Scientist: The target is a ubiquitin-like domain-containing protein from Clostridia: METIIVELFVPATSSTFDFQLPSTGRVCDIVNEIIRILEATQQNLQFDKELPVLCDLEHGRSLNPAAFIAQTGIHDGSRLMLI

The starting nanobody, numbered sequentially along its chain, is: EVQLVESGGGLVQAGDSLRLSCTASGRTISNDFIAWFRQAPGKEREFVSVIMVSSGRSDYADSVRGRFSISADSAKNTVYLQMNSLKPEDTAVYYCAVIENFGISGYGGRLDADHWGQGTQVTVSS

Predicted structure:
Amino acid sequence: METIIVELFVPATSSTFDFQLPSTGRVCDIVNEIIRILEATQQNLQFDKELPVLCDLEHGRSLNPAAFIAQTGIHDGSRLMLI
Amino acid sequence: EVQLVESGGGLVQAGDSLRLSCTASGRTISNDFIAWFRQAPGKEREFVSVIMVSSGRSDYADSVRGRFSISADSAKNTVYLQMNSLKPEDTAVYYCAVIENFGISGYGGRLDADHWGQGTQVTVSS
Repeated sequence: METIIVELFVPATSSTFDFQLPSTGRVCDIVNEIIRILEATQQNLQFDKELPVLCDLEHGRSLNPAAFIAQTGIHDGSRLMLI
Repeated sequence: EVQLVESGGGLVQAGDSLRLSCTASGRTISNDFIAWFRQAPGKEREFVSVIMVSSGRSDYADSVRGRFSISADSAKNTVYLQMNSLKPEDTAVYYCAVIENFGISGYGGRLDADHWGQGTQVTVSS
């Protein structure tokens, strides 16, 4: 599986992380995997009942959860935010 | 190009509330991510809160969660920060900014001085 590396700002932690994401698949599945990793690695971090929104900081927009990541313009070095 | 002006700061007692405003001009901010940062004397500027203006979806630094609330009024091209249960450690100059691809200081990037205004001073006495 080809992957991309992105910078992910997570406001709940006031921190930015480097994440290795798959270059295929739907945004919603990628977000669920990001959440799983963050909850497993960050103390006292739990997301609320709604799925967080993945945002593209370069283009000032949120990503559609149903879209395929290949259709989003996200690439190596993209700066994203999980809100 | 958008210009942001902060206002609403002041001197208050611990436990008090203040409401800060961030008013934009030059263009509408309805499709922007607006954040508040603060800088205490001798410290690095730190993240406080962010809002996606189009939806009202927001998030907070852990140190202010539950006490601060961010909101937007797109008709007034303004973002607000309601600060409740203020503590002396909240004393800082507060800045608002559009989050964009230049990065956020302390989060793997550097501050871009062209995106910061004069800020508004909040002083919380004990």

Every structure and outcome here comes from computational prediction, with nothing measured in an assay.

What does V50I do in the binder?

Colleague: It scores far below the parent. Val50, in CDR2, rests against the target's Pro11 and Met81, and with Ile the complex can no longer be modelled reliably. One extra carbon may be too much for a snug site.

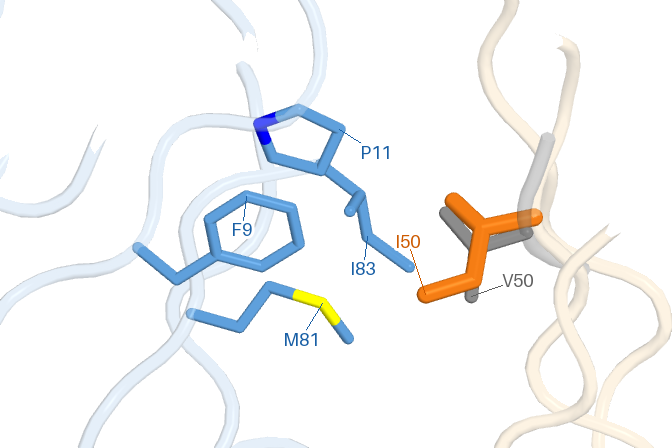
V50I near the target's Phe9, Pro11, Met81 and Ile83, with the old side chain gray, the new one orange and target residues blue. These views use one predicted model apiece and draw its polar contacts as dashes; the discussion ignores those that don't recur across predictions.

Scientist: What about R57N, also in CDR2?

Colleague: The modelled interaction gets much weaker. The binder's Arg57 forms a salt bridge with the target's Glu50, hydrogen-bonds to the backbone of Leu51 and Ile83, and lies against Val53 and Ile83. The mutant has no dependable pose. Small, polar Asn probably replaces neither those bonds nor the packing.

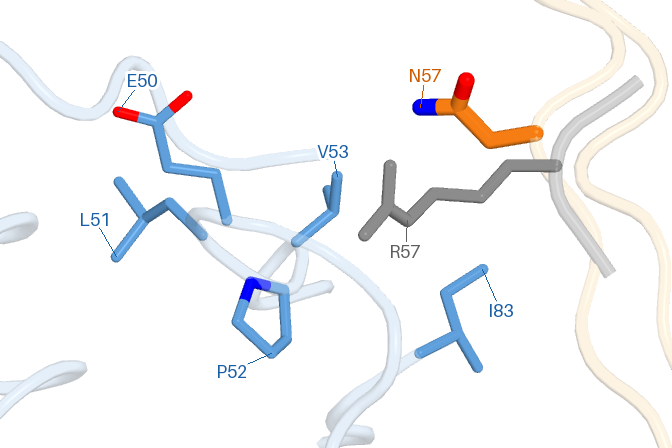
R57N beside the target's Glu50, Leu51, Val53 and Ile83.

Scientist: And R57D/N101M?

Colleague: This mutant falls far below the parent, and its placement is uncertain. Asp would put a negative charge near the target's Glu50, while Met replaces a CDR3 Asn that touches the target's Glu58. Charge repulsion is plausible, but the two effects can't be separated.

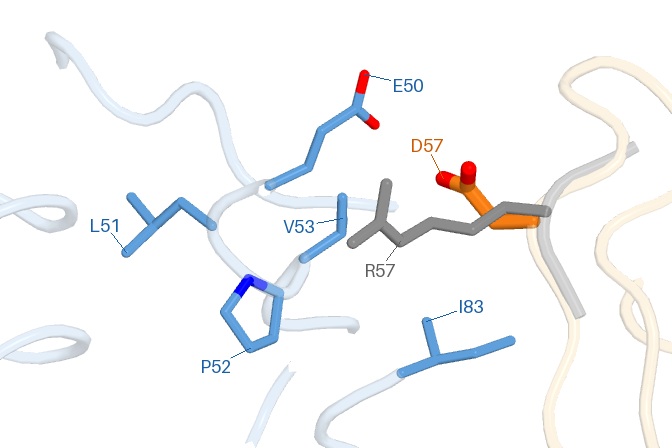
R57D laid onto the parent's pose, near the target's Glu50, Val53 and Ile83.

Scientist: How does S58I fare?

Colleague: It scores much lower. The binder's Ser58, in CDR2, only grazes the target's Ile83, yet Ile leaves no trustworthy pose. So faint a contact doesn't explain the loss.

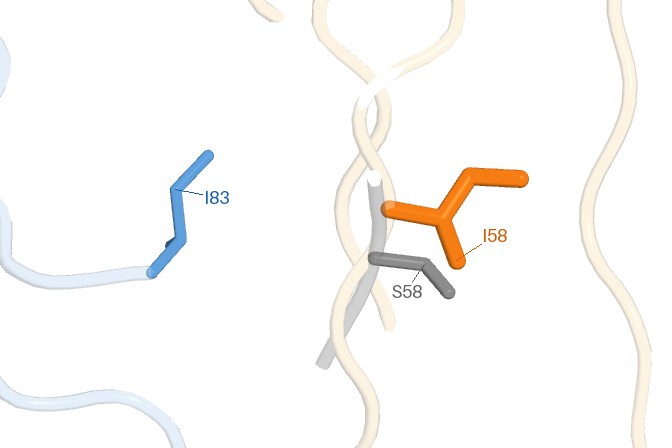
S58I next to the target's Ile83.

Scientist: What happens with R57Y/D59V?

Colleague: The predicted interaction weakens sharply, and the docking is unclear. Tyr cannot make Arg57's salt bridge, and Val replaces Asp59, a CDR2 residue lying against the target's Pro11. Either could be responsible.

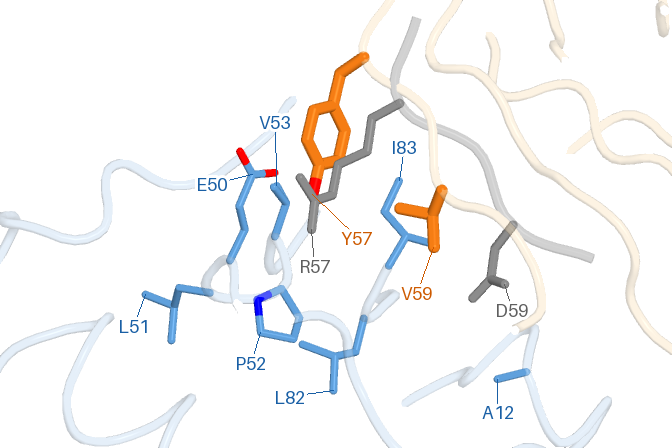
R57Y/D59V with the target's Ala12, Glu50, Val53 and Ile83.

Scientist: And D59F/E100Y?

Colleague: That pair lands far below the parent. It puts one aromatic ring where Asp59 meets the target's Pro11, and another in CDR3, where Glu100 just brushes the target's Leu57. The rings may be hard to accommodate, but no reliable structure emerges to show it.

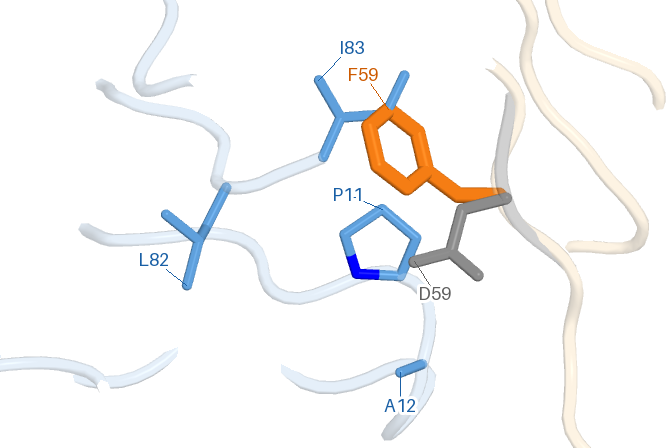
D59F laid onto the parent's pose, near the target's Pro11, Ala12 and Ile83.

Scientist: What does D59M do alone?

Colleague: It makes the modelled interaction much weaker, with no convincing pose. Flexible, nonpolar Met might seem a natural partner for the target's Pro11. The result suggests that Asp's small size or its charge matters here.

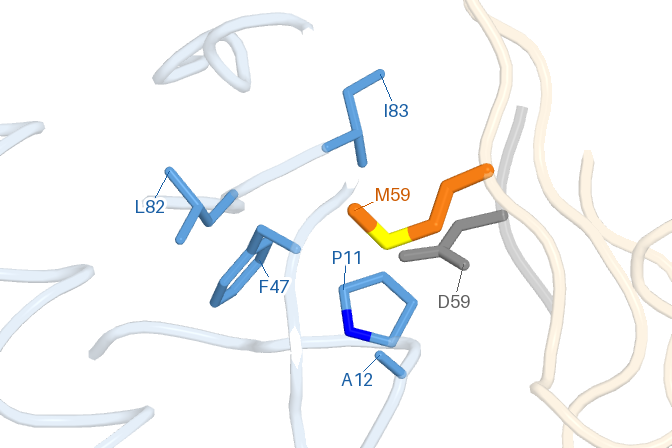
D59M among the target's Pro11, Ala12, Phe47 and Ile83.

Scientist: How about N101G/Y107S, both in CDR3?

Colleague: It scores about level with the parent, which stays. Asn101 lay against the target's Glu58, whereas Gly only skims Arg79. Tyr107 had a faint contact with the target's Thr16, and Ser has no lasting one. Neither original side chain seems essential.

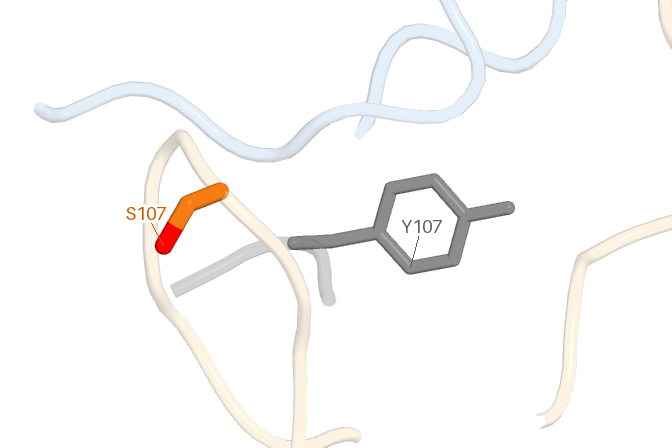
Y107S, with the old binder laid onto the new pose and no target residue close enough to draw.

Scientist: What comes of F33R, in CDR1?

Colleague: A score far below the parent's. The ring of Phe33 sits on the target's Cys55, Gly60 and Met81, and the Arg mutant can't be placed with confidence. That largely nonpolar patch probably suits a flat ring better than a flexible, charged chain.

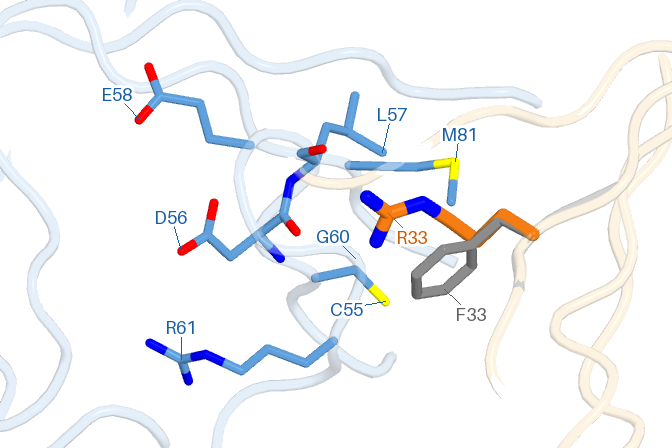
F33R laid onto the parent's pose, by the target's Cys55, Gly60 and Met81.

Scientist: And D59L/Y107L?

Colleague: The modelled interaction is much weaker, and the pose is unresolved. Leu replaces both Asp59, against the target's Pro11, and Tyr107, at the edge by Thr16. I suspect position 59, since Met alone was so costly there and losing Tyr107 was tolerated in another pair.

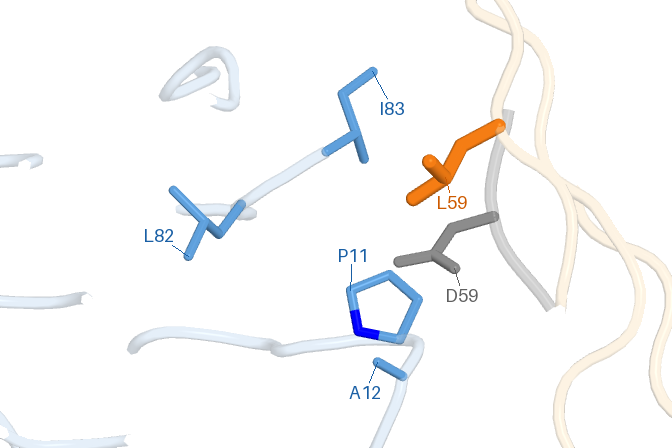
D59L near the target's Pro11, Ala12 and Ile83.

Scientist: What about F33Y/N101S?

Colleague: It scores below the parent, though less drastically. Tyr adds a hydroxyl to the ring on the target's Cys55, Gly60 and Met81, while Ser shortens the side chain by Glu58. The hydroxyl may fit poorly, but the pose is uncertain and neither replacement is isolated.

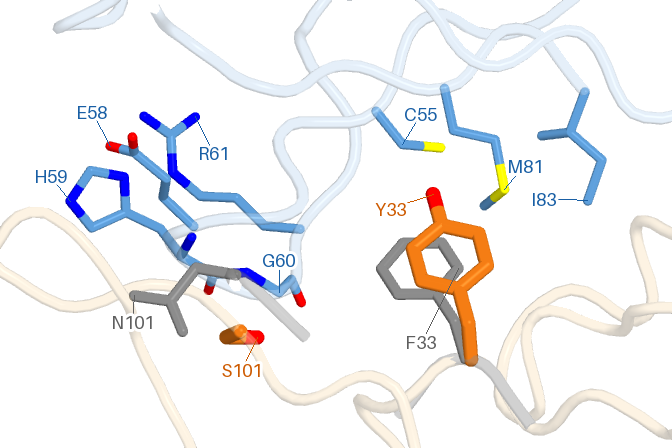
F33Y/N101S laid onto the parent's pose, with the target's Cys55, Glu58, Gly60 and Met81.

Scientist: What does R57K give?

Colleague: A far weaker predicted interaction, with no settled pose. Lys keeps the positive charge but lacks Arg's broad guanidinium group, which can donate hydrogen bonds in several directions. Charge alone apparently isn't enough beside the target's Glu50, Val53 and Ile83.

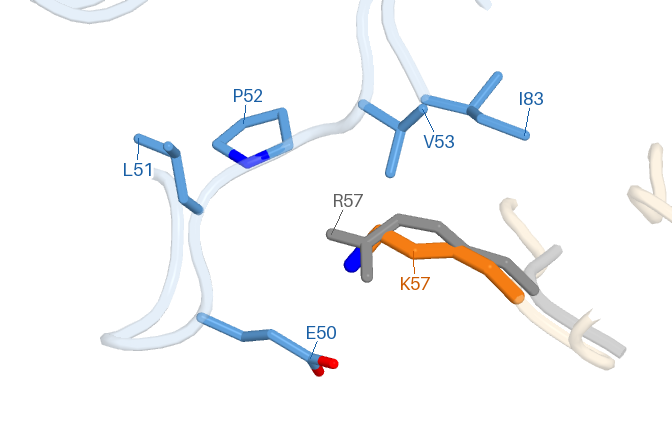
R57K beside the target's Glu50, Leu51, Val53 and Ile83.

Scientist: And F102I, in CDR3?

Colleague: This mutant scores above the parent and becomes the new parent. Both Phe and Ile hydrogen-bond through their backbone to the target's Arg79, so that bond needs no ring. Meanwhile, the binder's Ile99 moves from the target's Leu57 to Phe9. The smaller, branched side chain may let the loop settle differently.

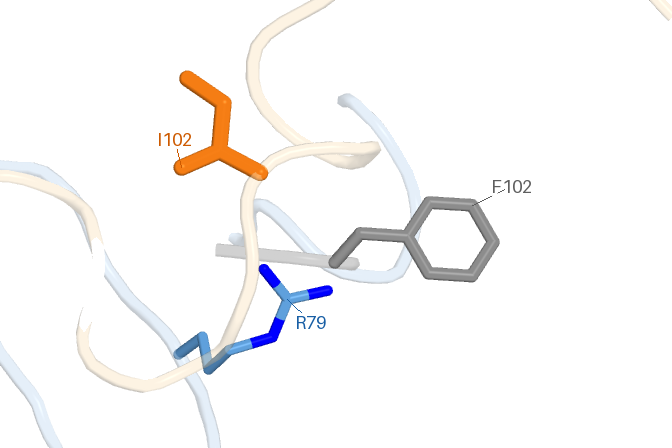
F102I with the target's Arg79.

Scientist: How does F33V do on that parent?

Colleague: The modelled interaction gets much weaker, and no credible pose remains. In this parent, Phe33 touches the target's Leu57 and Arg61 as well as Cys55, Gly60 and Met81. Val is nonpolar too, but probably too small to span that patch.

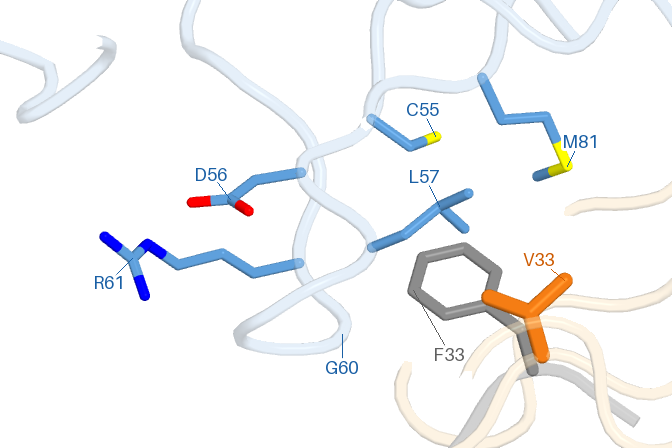
F33V facing the target's Cys55, Leu57, Gly60, Arg61 and Met81.

Scientist: What about R57N/S58K?

Colleague: It scores below the parent. Asn57 still touches the target's Ile83, but the salt bridge, the hydrogen bonds to the target's backbone and the Val53 contact are gone. Lys58 only brushes the target's Lys49 and Ile83. The binder's Met52 picks up the target's Arg61, while framework Phe47 loses Ser14. Asn probably offers too little in return for Arg, though Lys58 may contribute.

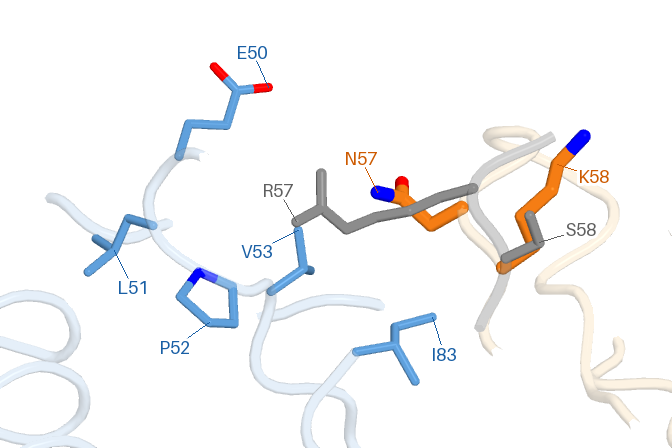
R57N/S58K near the target's Glu50, Leu51, Val53 and Ile83.

Scientist: And R57L/I99M?

Colleague: The modelled interaction gets stronger, so both replacements are kept. The binder's Leu57 gives up Arg's salt bridge and hydrogen bonds but still nestles against the target's Val53 and Ile83. Met99, like Ile before it, lies on the target's Phe9.

Elsewhere, the binder's Met52, Asp59 and Glu100 gain contacts with Arg61, Ile83 and Glu58, respectively, while its Phe47 loses Ser14 and its Val50 loses Pro11. So the salt bridge is dispensable in this setting. Leu may suit the nonpolar surface without having to bury a charge, but neither replacement can be credited alone.

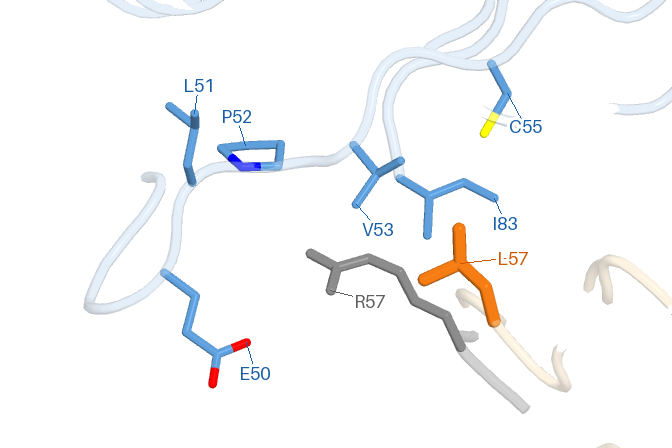
R57L with the target's Glu50, Val53, Cys55 and Ile83.

Scientist: Which design is best overall?

Colleague: The one carrying R57L/I99M/F102I. It scores far above the start, although its predicted interface is only moderately confident.

Its sequence is: EVQLVESGGGLVQAGDSLRLSCTASGRTISNDFIAWFRQAPGKEREFVSVIMVSSGLSDYADSVRGRFSISADSAKNTVYLQMNSLKPEDTAVYYCAVMENIGISGYGGRLDADHWGQGTQVTVSS

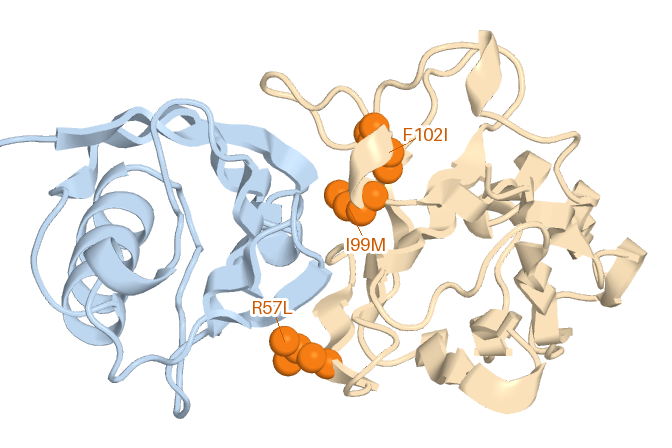
The whole final complex, with the target pale blue, the binder pale orange and the side chains that differ from the start as orange spheres.

Scientist: So what does this target want from a binder?

Colleague: The predictions favor closely fitted, mostly nonpolar packing on its strands. That means Phe at binder position 33 over the target's Cys55 and Met81, Val50 against Met81, and Met52 by Arg61 and Ser62. The binder's Phe47 covers the target's Phe9 and Pro11, and Asp59 sits by Pro11 and Ile83. At binder position 57, they favor Leu on the target's Val53 and Ile83, at least together with Met99 on Phe9.

In CDR3, Ile is preferred to Phe at position 102. Backbone hydrogen bonds link the binder's Glu100 and Ile102 to the target's Arg79, and its Gly108 to Ser14. Binder positions 101 and 107 appear to tolerate small residues.

The predictions argue against replacing the binder's Phe33, putting Ile at 50 or 58, using Asn or Lys at 57, or swapping Asp59 for a nonpolar residue. Extra hydrophobic bulk seems to help only where its shape fits the target.